The starting design was an 87-residue helical minibinder directed at a ketosteroid isomerase-like protein from Longispora.

Target sequence: MSDILETIDTLYAALDARDGDAMAACYHPEARFRDPLFDLRGAEIGAMWRMLTSRSEDLRAEVSDIRVTGDTKALAHWTARYTFGQRPVVNEVRAAYRFADDARIIDHVDAFDLTYWAGQALGGIPALVTRMPGGAGLLRRKVRRQLDAHMAQSGE

Starting binder sequence: MSEEDARLLYAALLKVIEELIDEPEILAELDAMSDEEKFEFLKDYALRRFGKDNPRLGELIEGIDDWTEEDRKAFLRVMGFTEEQIQ

All structures and binding outcomes described here were computed, and none was measured.

The binder lay against a largely helical patch of the target. Along its first helix, Y10 met target M132 and P133, L14 met G134 and L138, I17 met I125 and V129, and I21 met L122, L139 and K142. Binder E18 and D22 formed salt bridges with target R145 and K142, respectively. From the second helix, L27 rested on target L122 and P126, while D31 paired with R87 and hydrogen-bonded to the G124 backbone. Binder K38 and M79 touched target I125 and M132, respectively.

Each candidate carried swaps in the binder and was compared with the current lead, the best design up to that point.

## Candidate 1: E18V+L27K

Predicted engagement of the target by the E18V+L27K variant waned sharply. Valine could not keep the salt bridge from binder E18 to target R145, and lysine put a charge where L27 had covered the nonpolar target residues L122 and P126. Either change could have been costly, but the complex could not be modelled reliably.

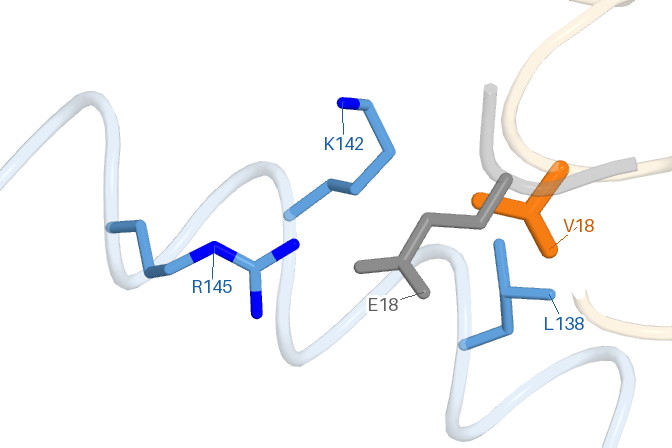
E18V laid onto the earlier design's pose near target L138, K142 and R145, with the old side chain gray, the new one orange and target residues blue. Dashes in these pictures mark polar contacts in a single prediction; some don't hold up in repeat predictions, and the text doesn't count them.

## Candidate 2: I17M+G80V

Under I17M+G80V, the interface was predicted to become much weaker, with no dependable placement of the binder. Binder I17 had sat against target I125 and V129, where longer, more flexible methionine may have fitted poorly. Valine also added bulk to a binder loop that had only grazed target P133.

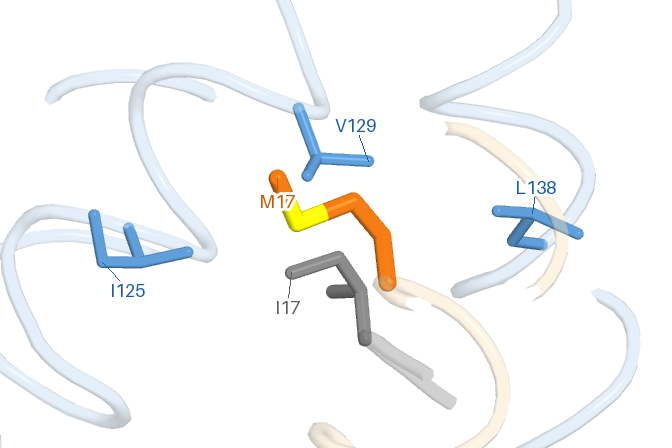
I17M beside target I125, V129 and L138.

## Candidate 3: Y10F+I17V

The short version for Y10F+I17V was likely much better binding. Binder F10 kept tyrosine's contacts with target M132 and P133, though the hydrogen bond to the P133 backbone was gone. Binder V17 stayed on target V129 and traded I125 for P126, while L14 eased away from target L138. Slightly smaller nonpolar side chains may have seated the helix better, although the contacts did not clearly explain so large a gain. Both swaps were carried forward.

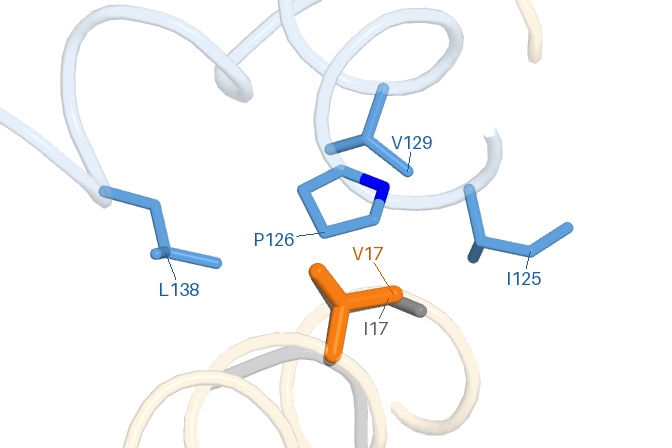
I17V among target I125, P126, V129 and L138.

## Candidate 4: F10M+V78I

Modelled engagement by the F10M+V78I variant declined. Binder M10 still reached target M132 and P133, whereas I78 lost valine's faint touch on P133. Binder L13 gained contact with target M132, and L14 with G134 and L138, so added contacts did not ensure a better result. A flat ring at position 10 may have suited the methionine and proline better than a flexible chain.

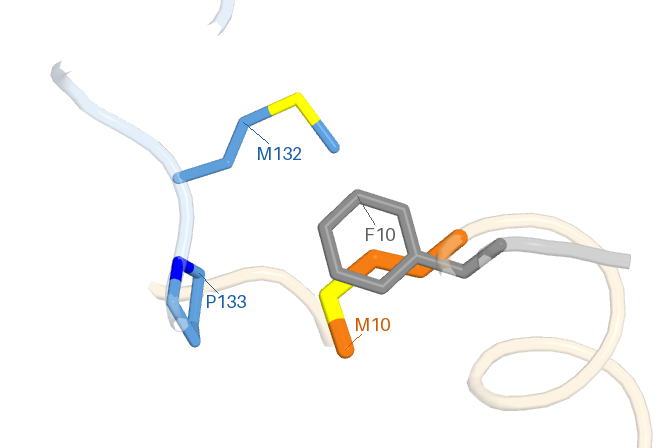
F10M against target M132 and P133.

## Candidate 5: E18Y+L27W

With E18Y+L27W, the predicted interface became far weaker, and the binder's position was uncertain. Tyrosine removed the charge that had paired with target R145, and tryptophan was much bulkier than the leucine beside target L122 and P126. The same two binder positions had now fared badly with very different replacements, though their effects remained entangled.

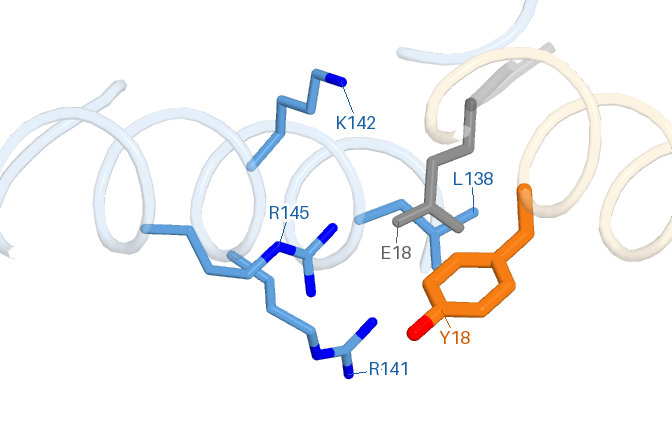
E18Y near target L138, R141, K142 and R145.

## Candidate 6: L13F+A28D

For L13F+A28D, the expectation was better binding. Binder L13 had made no lasting contact, but the larger phenylalanine reached target V129 and M132. Binder A28 had only brushed target R87, whereas aspartate formed a salt bridge with it. Binder D31 also gained target G123, and V17 lost P126. Each swap added a chemically well-matched contact, so either or both may have helped. This candidate became the current lead.

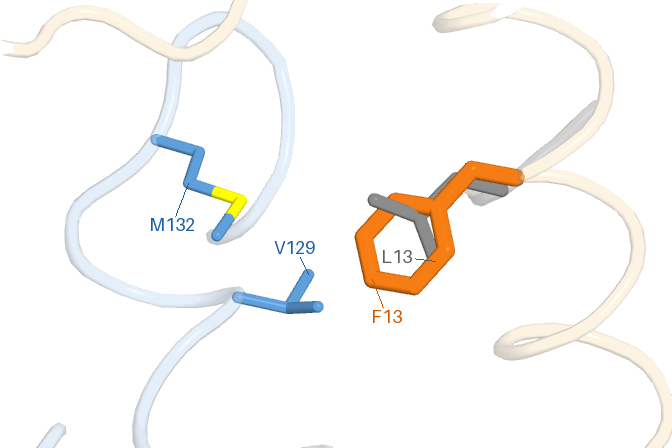
L13F beside target V129 and M132.

## Candidate 7: D31P+L42M

Computed engagement by the D31P+L42M variant fell steeply, leaving no trustworthy model of the complex. Binder D31 had held target R87, G123 and the G124 backbone. Proline could supply neither its salt bridge nor its side-chain hydrogen bond, and tends to disrupt helices. Binder L42 had scarcely reached target I125, though changing it could have disturbed the binder's own fold.

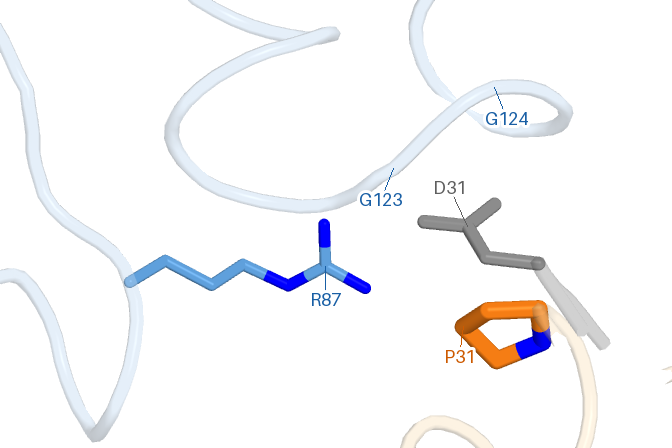
D31P laid onto the earlier design's pose near target R87, G123 and G124.

## Candidate 8: F10L+L14G

Under F10L+L14G, the interface was expected to weaken greatly, and no clear binding arrangement emerged. Leucine removed the ring that had lain on target M132 and P133. Binder L14 had only skimmed target V129, P133 and L138, but glycine favors helices poorly and may have loosened the main binding helix.

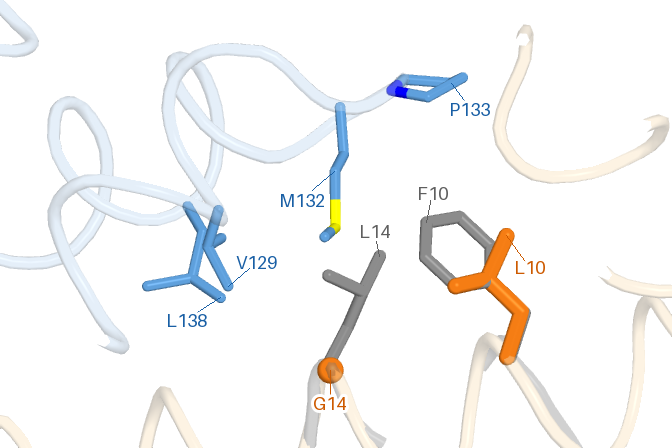
F10L and L14G laid onto the earlier design's pose near target V129, M132, P133 and L138.

## Candidate 9: I21Q+L42V

In brief, I21Q+L42V meant much worse predicted binding, without a reliable complex. Binder I21 had nestled against target L122 and K142, whose long side chain is nonpolar up to its charged tip. A polar glutamine probably suited those surroundings poorly. The accompanying swap shortened binder L42, at the fringe of the interface by target I125.

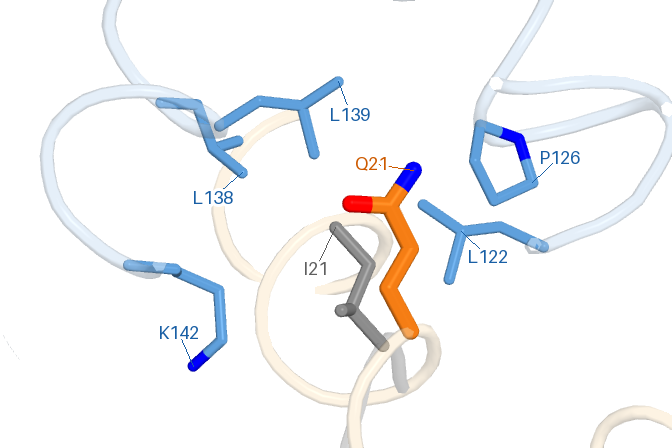
I21Q laid onto the earlier design's pose near target L122, P126, L138, L139 and K142.

## Candidate 10: I21V+V78E

Predicted engagement by the I21V+V78E variant dropped heavily, and the binder found no convincing position. Valine kept position 21 nonpolar but may have been too short to span target L122 and K142. Glutamate meanwhile introduced a charge where binder V78 had lightly touched the nonpolar target P133.

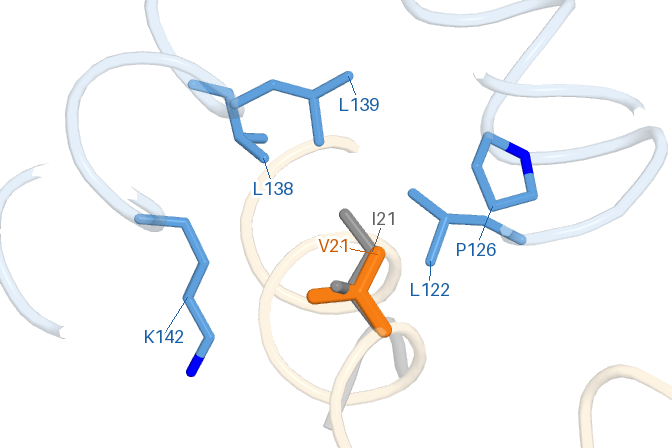
I21V among target L122, P126, L138, L139 and K142.

## Candidate 11: D31Y+L42E

Under D31Y+L42E, the computed interface became much weaker and its geometry uncertain. Tyrosine replaced the small acid that had paired with target R87 and fitted close to G123 and G124. Glutamate put a charge in place of binder L42, possibly unsettling the fold. Both substitutions were chemically drastic, and neither could be singled out.

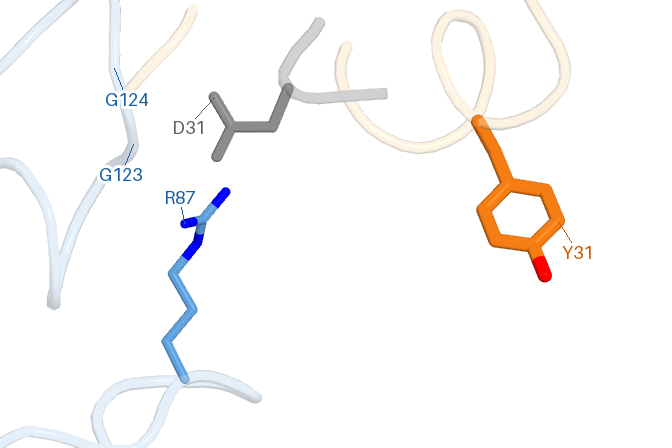
D31Y laid onto the earlier design's pose near target R87, G123 and G124.

## Candidate 12: D28K+D31E

The short version for D28K+D31E was likely far worse binding, with the docking left unresolved. Both binder aspartates had formed salt bridges with target R87. Lysine at 28 would be expected to repel that arginine, while glutamate at 31 kept the charge but may have been too long to preserve the hydrogen bond to the target G124 backbone.

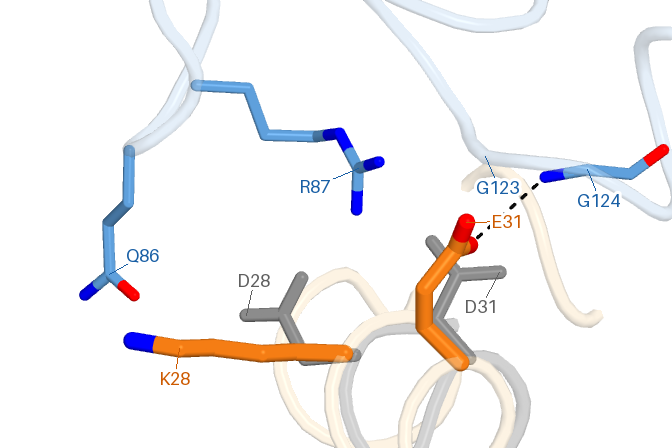
D31E and D28K near target Q86, R87, G123 and G124.

## Candidate 13: E3I+I21L

Modelled engagement by the E3I+I21L variant intensified. Binder position 3 had no stable target contact before or after. Binder L21 gave up target L122, kept K142, reached P126, L138 and L139, and gained a backbone hydrogen bond to K142. Leucine has the same volume as isoleucine but branches farther from the backbone, which seemed to suit this nonpolar hollow. That was the more visible explanation, though an indirect effect of E3I remained possible. Both swaps entered the current lead.

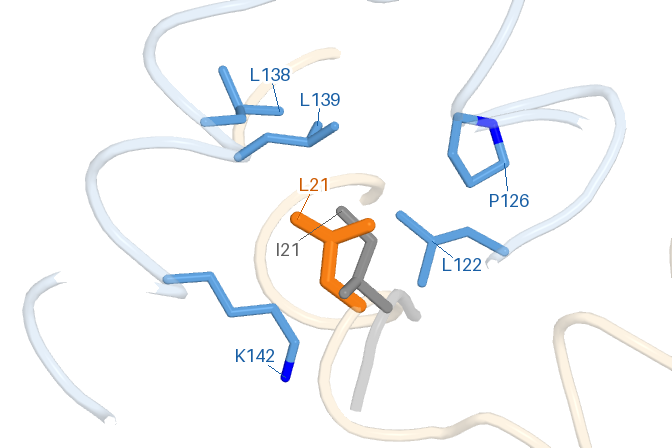
I21L among target L122, P126, L138, L139 and K142.

## Candidate 14: F13I+L27I

With F13I+L27I, the interface was predicted to be far weaker, and the binder could not be placed with confidence. Isoleucine lacked the reach of the ring that had covered target V129 and M132. At binder position 27, branching closer to the backbone may have spoiled the fit against target P126. Staying nonpolar was apparently not enough.

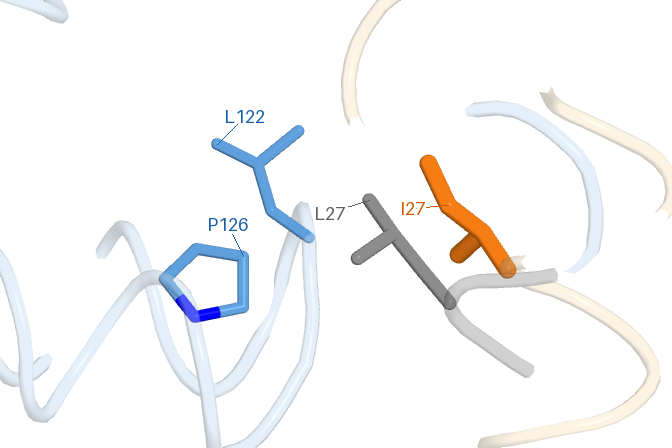
L27I beside target L122 and P126.

## Candidate 15: F13Y+G80A

For F13Y+G80A, the prediction was much worse binding. Binder Y13 kept target M132 but lost V129, and V17 lost target I125. Binder A80 gave up glycine's slight touch on target P133, which binder E83 now contacted. The tyrosine hydroxyl may have been unwelcome on this nonpolar surface, although alanine could also have reshaped the binder loop.

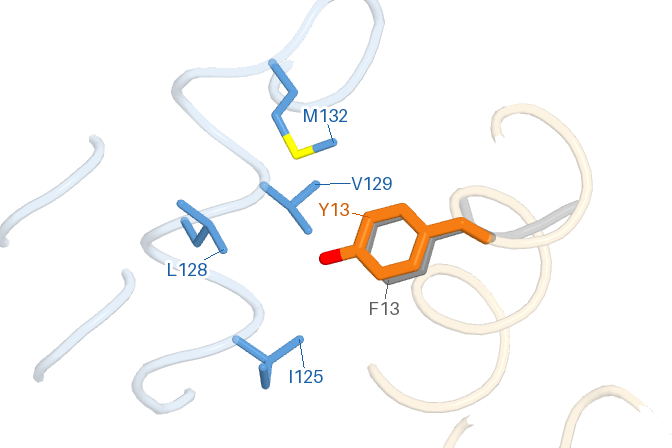
F13Y near target I125, L128, V129 and M132.

## Candidate 16: E18V+V78I

Predicted engagement by the E18V+V78I variant waned severely. In the current lead, binder E18 bridged to target R141 and R145, whereas valine retained only the contact with target L138. Binder I78 made no lasting contact. Binder F10 lost target P133 and L21 lost L138 and L139, while binder F81 moved onto M132 and P133. The missing salt bridges were a plausible cause, since every candidate lacking E18 had fared badly, but V78I had also appeared in a weaker candidate.

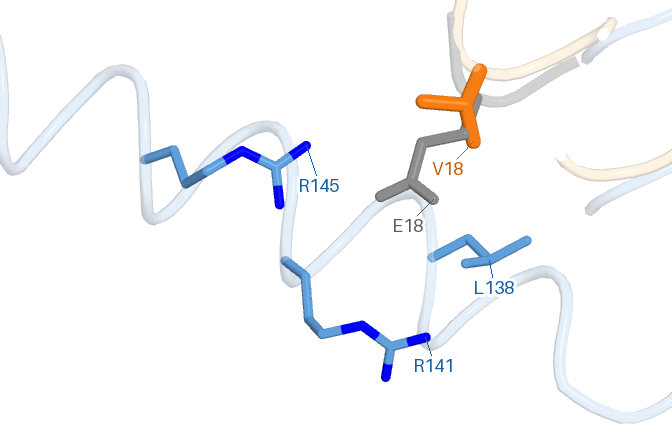
E18V near target L138, R141 and R145.

## Candidate 17: L21F+D22E

Under L21F+D22E, the modelled interface weakened greatly, and no credible complex was obtained. Phenylalanine may have been too large for the space binder L21 had filled among target P126, L138, L139 and K142. Glutamate preserved the charge of binder D22 but lengthened it, perhaps misaligning its salt bridges to target K142 and R145.

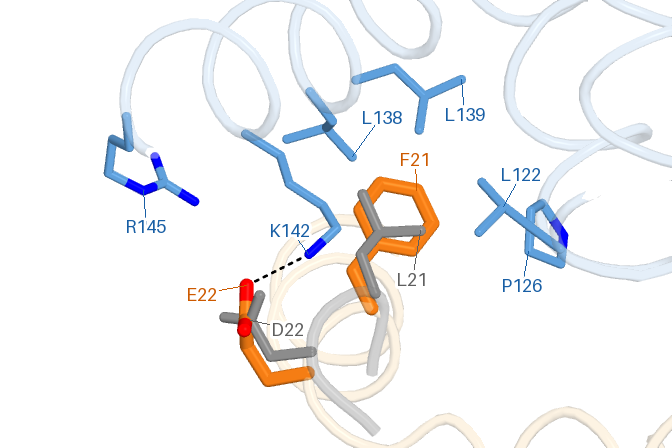
L21F and D22E near target L122, P126, L138, L139, K142 and R145.

## The final design and its interface

The best design was candidate 13, which had accumulated E3I+Y10F+L13F+I17V+I21L+A28D. It was predicted to bind far better than the starting design, and its interface was modelled with confidence.

Final binder sequence: MSIEDARLLFAAFLKVVEELLDEPEILDELDAMSDEEKFEFLKDYALRRFGKDNPRLGELIEGIDDWTEEDRKAFLRVMGFTEEQIQ

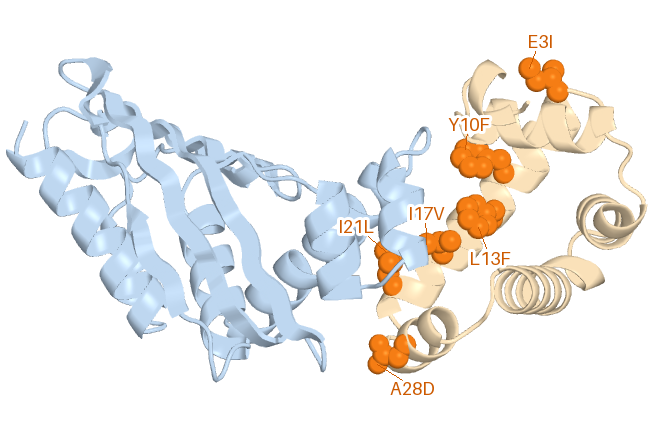
The whole final complex, with the target pale blue, the binder pale orange and the side chains that differ from the start as orange spheres.

The predictions favored a closely fitted nonpolar stripe on the binder's first helix: phenylalanine at 10 against target M132 and P133, phenylalanine at 13 against V129 and M132, valine at 17 against I125, V129 and L138, and leucine at 21 among P126, L138, L139 and K142. Binder L14, L27 and M79 extended this surface onto target L138, P126 and M132, respectively.

They also favored acids on both flanks. Binder E18 paired with target R141 and R145, and D22 with K142 and R145. Binder D28 and D31 shared target R87, with D31 also hydrogen-bonding to the G124 backbone.

Because swaps always came in pairs, the warnings for individual positions remain inferences. The predictions argued against removing or reversing those charges, lengthening the aspartates at 22 and 31, adding polar groups to the nonpolar surface, or putting glycine or proline into the binding helices. They also disfavored nonaromatic residues at 10 and 13, methionine at 17, and departures from leucine at 21 and 27, even to other nonpolar side chains.